# Reshaping a nanobody against 5-hydroxyisourate hydrolase

The starting design is a nanobody that lies across several strands and a neighboring loop of bacterial 5-hydroxyisourate hydrolase. All structures and binding effects described here are inferred by computation, not observed. Residues are numbered sequentially along each chain, not by an antibody scheme.

Target: MTSLSTHVLDLYHGKPAQNVQVDVYFNHQFLLTVETDESGRCTPTINKPFERGTYEFVFHIDTYFQSKGVPLPVSPFLSTIPVRFTIEKDSHYHVPLLVTPWSYQVYRGS

Starting nanobody: DVQLVESGGGLVQPGGSLRLSCAASGFTDDHNREGWFRQAPGKEREFIGAISVPSGVTFYAVSEKGRFTISRDNSKNTLYLQMNSLRPEDTAVYYCAANIRQTSSTIKADYWGQGTLVTVSS

Predicted starting complex, target first:
Amino acid sequence: MTSLSTHVLDLYHGKPAQNVQVDVYFNHQFLLTVETDESGRCTPTINKPFERGTYEFVFHIDTYFQSKGVPLPVSPFLSTIPVRFTIEKDSHYHVPLLVTPWSYQVYRGS
Amino acid sequence: DVQLVESGGGLVQPGGSLRLSCAASGFTDDHNREGWFRQAPGKEREFIGAISVPSGVTFYAVSEKGRFTISRDNSKNTLYLQMNSLRPEDTAVYYCAANIRQTSSTIKADYWGQGTLVTVSS
């Protein structure tokens, strides 16, 4: 059975990023929005198995850093971060994000 | 301005059915997740289920036992809750909500309607 998760780390403040909204898409169709918990983690859940195909997480980091009082322009350099990945076999797919207001790194974790 | 207005609540006998409506307006986003919560007297607000706009993908609370069906008419921006086989314990104020999102422990929403009362009683 396939599962999805992410973990958002705020490298600007050196801590987990709580309350980051993450939109989840399957084959370009919006599925749901999740929000990271106090440890910066979320696990999207739906009433059916996650199918094989193309998924995308869209991380709303602009609202997150704004909520932390980071002095950013009205139109910040990074607003949202899309991460598209493919599921070809049943597995756990952990896709963490390391982020500052001006940079990010994504990878497949465990 | 975002507005959510519920209607269709009222008194119904046990075993009966009722359909609630929620008219949504003022949203500018291409997609959204809308849904229903309820709050019985003396209890915390309880998530029932949600539907993704415009895709129509539904998600129901784990405790939901299949008596309730969520649907949406995208052309009218109207969300529905079809409730069947109603029981006295379904008596509650029913709220529609929007910008619904999951966390590891709960379900949150940014916009709420005023609520509509459903009373299931003889």

In the binder's CDR3, Gln102 pairs its backbone with target Thr33 and Glu35, while Arg101 and Lys108 form salt bridges with that glutamate. Binder His31 in CDR1 and Ser52 and Ser55 in CDR2 gather around target Phe30, and binder Phe59 rests on the target loop from Thr45 to Asn47. This design is the current lead as the rounds begin.

1. What do S55A, Q102Y and T103N do together? They give a far poorer predicted binder. The variant cannot be placed reliably on the target. Alanine lacks the hydroxyl with which binder Ser55 bonds to the backbone of target Phe30, and tyrosine may not reproduce binder Gln102's bond to the backbone of target Thr45, but no single change can be blamed.

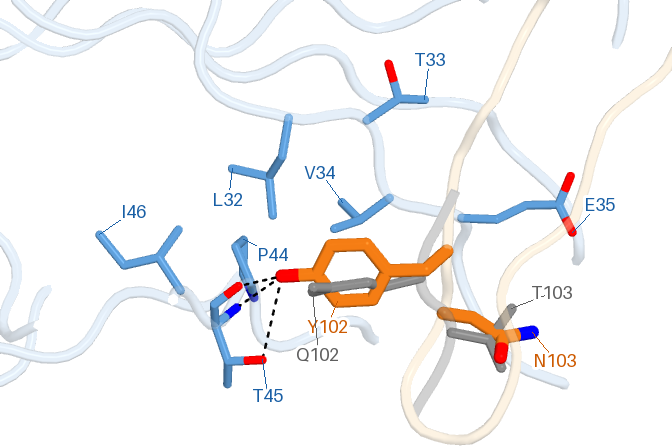
Q102Y and T103N are shown near target Thr33, Glu35 and Thr45, with old side chains gray, new ones orange and target residues blue. Only one of the repeated predictions is pictured each time, with dashes for its possible hydrogen bonds; the text goes by what most predictions agree on, which may be fewer bonds.

2. How does H31R fare in CDR1? Its predicted effect is negative. Arginine still leans on target Phe30 but loses histidine's hydrogen bond to target Tyr25, a plausible cause. Elsewhere, binder Val57 meets target Ile46, and binder Phe59 leaves target Asn47.

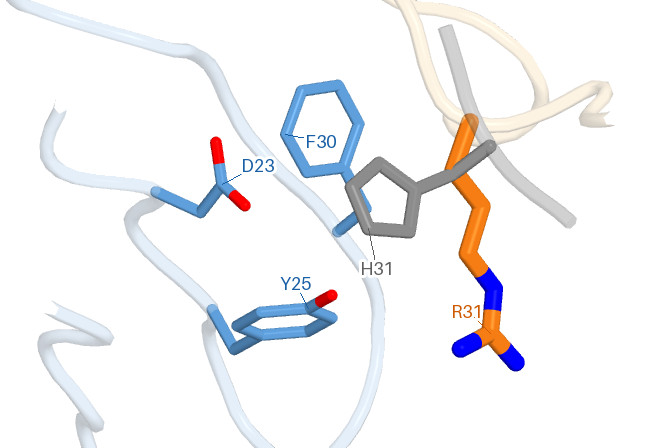
H31R is shown beside target Asp23, Tyr25 and Phe30.

3. What comes of S55W in CDR2? The result is a poorer predicted binder. Tryptophan lies against target Gln29 and Phe30 but gives up serine's bond to the Phe30 backbone, and binder Ser52 loses its bond to the backbone of target Leu31. The added surface apparently cannot repay those hydrogen bonds.

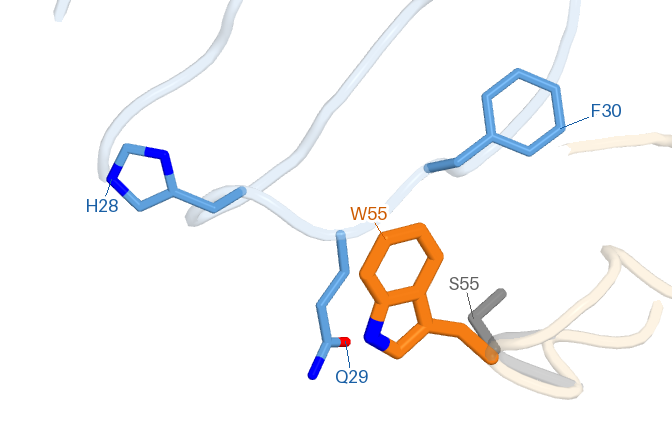
S55W is shown with target His28, Gln29 and Phe30.

4. And S52E, in the same loop? The predicted effect is strongly negative. Serine fits against target Phe30 and bonds to the Leu31 backbone, whereas the variant has no dependable binding arrangement. A longer, charged side chain probably fits badly so near the target's main chain.

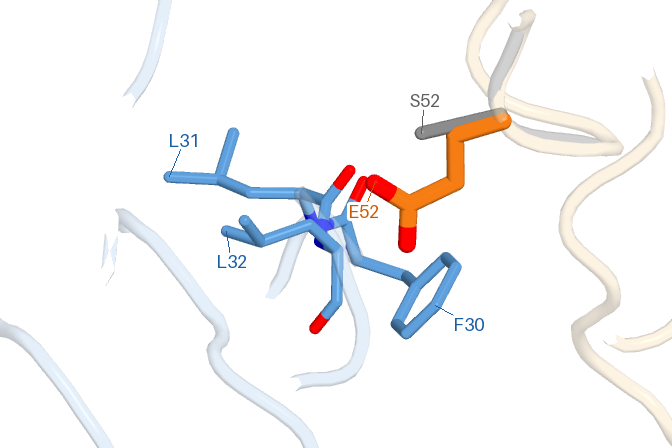
S52E is overlaid on the earlier design's pose, near target Phe30, Leu31 and Leu32.

5. What happens when H31M, R101Q and Q102R are combined? This is a far poorer predicted binder. Its placement is too uncertain to read contacts from. The changes remove side chains that bond to target Tyr25, Glu35 and the Thr45 backbone, and any of those losses could contribute.

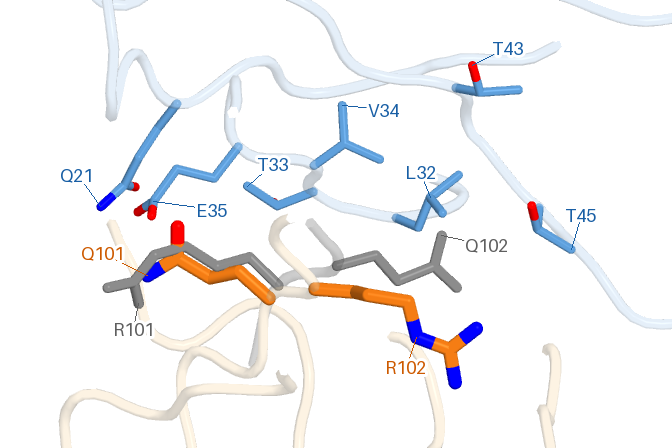
Q102R and R101Q are overlaid on the earlier design's pose, near target Gln21, Thr33, Glu35 and Thr45.

6. How does R101K compare with the current lead? Predicted binding is about the same, and arginine stays. Lysine keeps the salt bridge to target Glu35 and the contact with Thr33, though it no longer touches Gln21. This suggests that the positive charge matters more than arginine's particular shape.

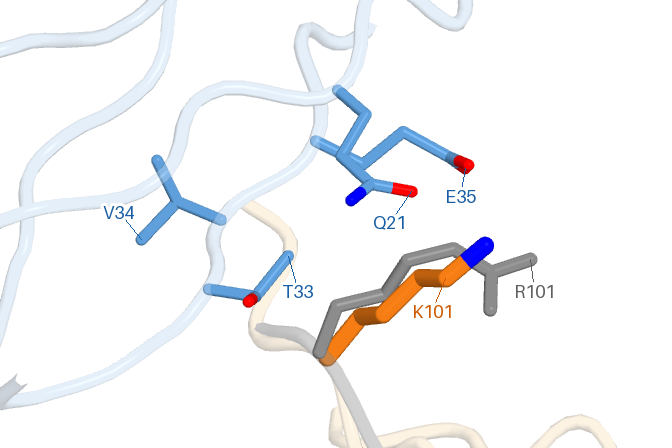
R101K is shown with target Gln21, Thr33 and Glu35.

7. What does H31Y do? It makes a poorer predicted binder. Like arginine in round 2, tyrosine stays against target Phe30 without bonding to target Tyr25. Touching the phenylalanine seems insufficient when this position has no polar partner.

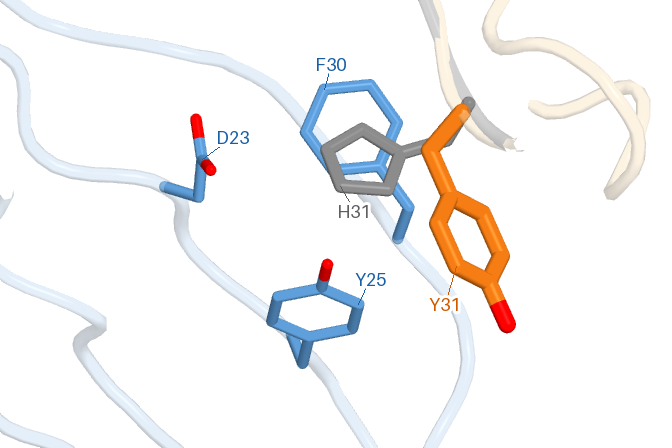
H31Y is shown beside target Asp23, Tyr25 and Phe30.

8. What follows from I100N in CDR3? The predicted effect is strongly negative. Binder Ile100 only grazes target Thr33, yet the variant cannot be positioned with confidence, so direct contacts do not explain the result. The hydrophobic side chain may support the shape of CDR3 from within.

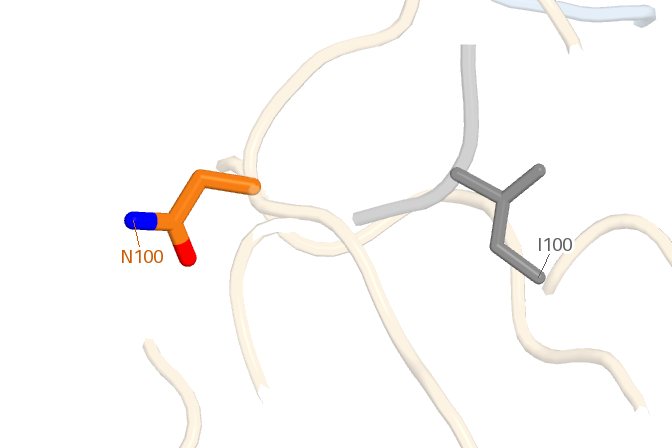
I100N is overlaid on the earlier design's pose, with no target residue close enough to draw.

9. How do S52R, F59Y and K108R fare as a set? The variant is a far poorer predicted binder. No trustworthy model of the complex emerges. Arginine might crowd the spot where binder Ser52 meets the backbone of target Leu31, but the other changes could also disturb contacts with the target loop or with target Asn19 and Glu35.

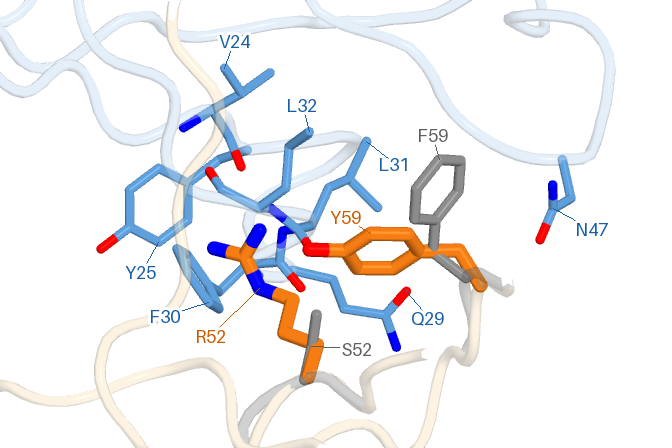
F59Y and S52R are overlaid on the earlier design's pose, near target Phe30, Leu31, Leu32 and Asn47.

10. What about T103V? The predicted effect is roughly neutral, and the change is not kept. Valine resembles threonine in shape and rests on target Glu35 just as threonine does, so the hydroxyl appears dispensable.

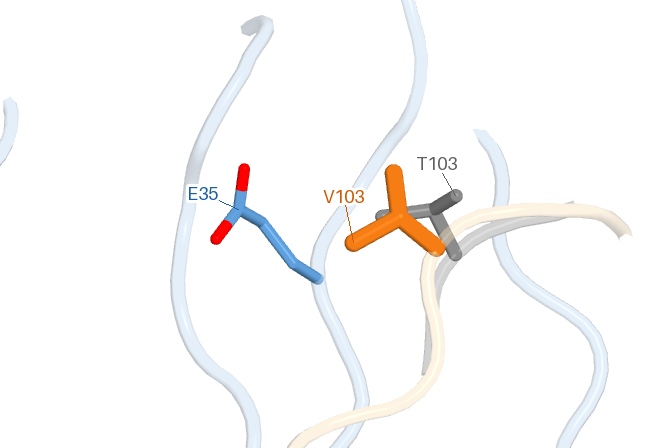
T103V is shown next to target Glu35.

11. Where do H31R, T106G and I107G take the design? It is a far better predicted binder and becomes the current lead. Binder Arg31 stays on target Phe30 and trades histidine's bond to target Tyr25 for a salt bridge with target Asp23. Binder Thr58 and Phe59 gain backbone hydrogen bonds to target Asn47, although binder Ser104 loses its bond to target Asp37. Binder positions 106 and 107 have no lasting target contact before or after. Since H31R alone is unfavorable, the glycines seem to matter indirectly, perhaps letting CDR3 relax so that the nanobody settles differently.

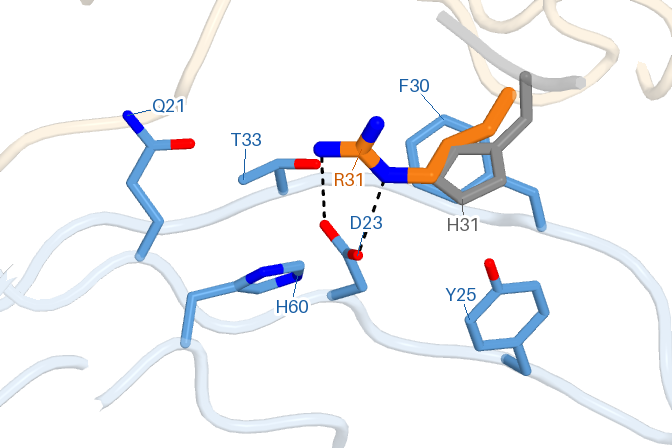
H31R is shown among target residues including Asp23, Tyr25 and Phe30.

12. With those changes carried forward, what does T58F do? Its predicted effect is negative. The backbone bond to target Asn47 survives, but binder Arg31, Arg33 and Phe59 lose close packing with target Asp23, Leu32 and Thr45, respectively. The ring finds no new target partner.

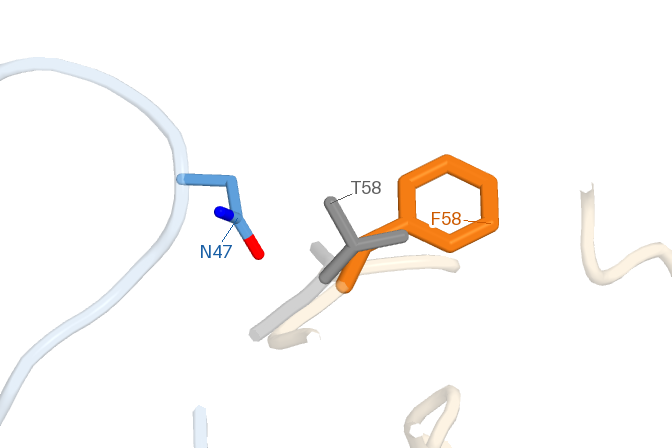
T58F is shown beside target Asn47.

13. And T58L at the same position? This too is a poorer predicted binder. The backbone bond to target Asn47 and the other contacts persist, so they offer no explanation. Taken with round 12, the result hints that small, polar, beta-branched threonine suits the local backbone better than a larger hydrophobic residue.

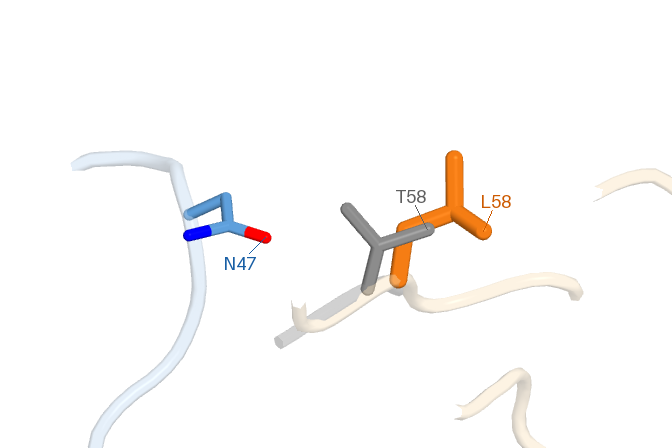
T58L is shown beside target Asn47.

14. What is the effect of N99G in CDR3? It gives a better predicted binder, which becomes the current lead. Neither residue makes a lasting contact with the target, but packing shifts elsewhere. Binder Arg31 now lies against target Tyr25 instead of Asp23, while keeping its salt bridge to Asp23. Binder Arg33 moves from target Leu32 to Thr33, and binder Phe59 from target Thr45 to Leu32. Glycine may allow a loop shape that seats these residues more comfortably.

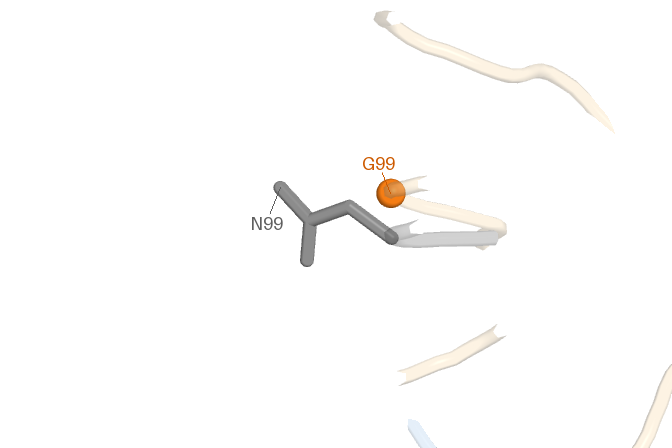
N99G is shown with no target residue close enough to draw.

15. How does the current lead respond to S52F? The predicted effect is negative. Phenylalanine spreads along target Phe30 through Thr33 but cannot make serine's bond to the Leu31 backbone. Binder Arg31 and Arg33 also slip off target Tyr25 and Thr33. As in round 3, bulk seems a poor exchange for a short hydrogen-bonding side chain.

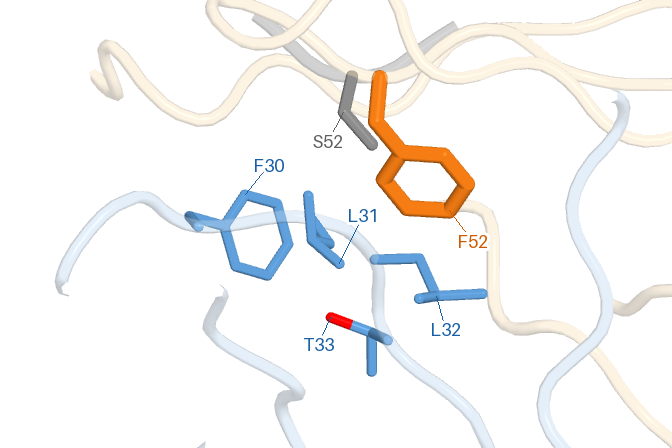
S52F is shown with target Phe30, Leu31, Leu32 and Thr33.

16. What do S52T, S55K and R101Q yield together? They yield a far poorer predicted binder. With no reliable placement, the new contacts are unknown. Glutamine cannot keep binder Arg101's salt bridge to target Glu35, and replacing the serines may upset their bonds to the target backbone, but these effects cannot be separated.

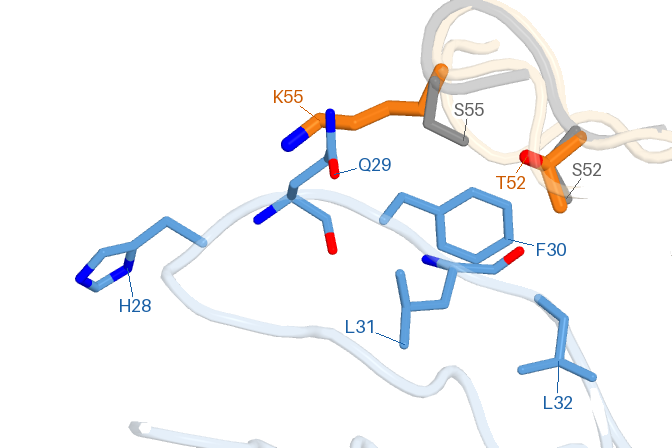
S55K and S52T are overlaid on the earlier design's pose, near target Gln29, Phe30 and Leu31.

The best design overall comes from round 14. It carries H31R, N99G, T106G and I107G and is a far better predicted binder than the start, with a confidently modelled interface.

Final nanobody: DVQLVESGGGLVQPGGSLRLSCAASGFTDDRNREGWFRQAPGKEREFIGAISVPSGVTFYAVSEKGRFTISRDNSKNTLYLQMNSLRPEDTAVYYCAAGIRQTSSGGKADYWGQGTLVTVSS

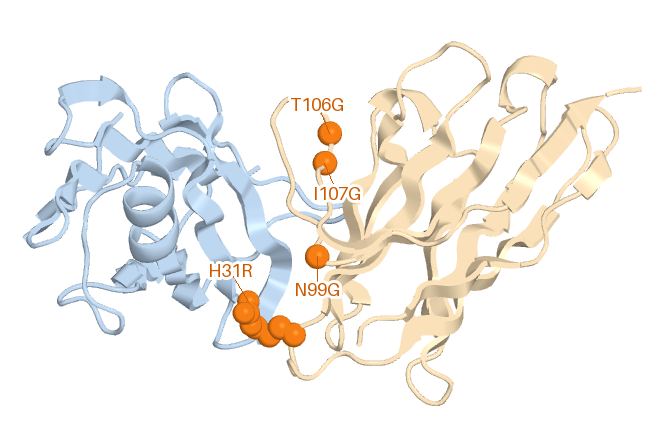
The final complex is shown with the target pale blue, the binder pale orange and side chains that differ from the start as orange spheres.

Against this target, the predictions favor a binder that hydrogen-bonds to exposed backbone and meets acidic residues with positive charge. Binder Ser52 and Ser55 supply small hydroxyl side chains for the backbone of target Leu31 and Phe30. Binder Gln102 pairs with target Thr33 and Glu35 and reaches Thr45, though it is never changed alone, and binder Thr58 pairs with target Asn47. Target Glu35 is met by binder Lys108 and by arginine or lysine at binder position 101. Binder position 31 appears to need both contact with target Phe30 and a polar partner, which arginine finds in target Asp23 only alongside the CDR3 glycines.

The predictions also favor glycine at binder position 99, and at 106 and 107 in combination with Arg31, although none holds the target directly. On the binder, they argue against bulk or negative charge at 52, a large ring at 55, large hydrophobic residues at 58 and polar asparagine in place of Ile100.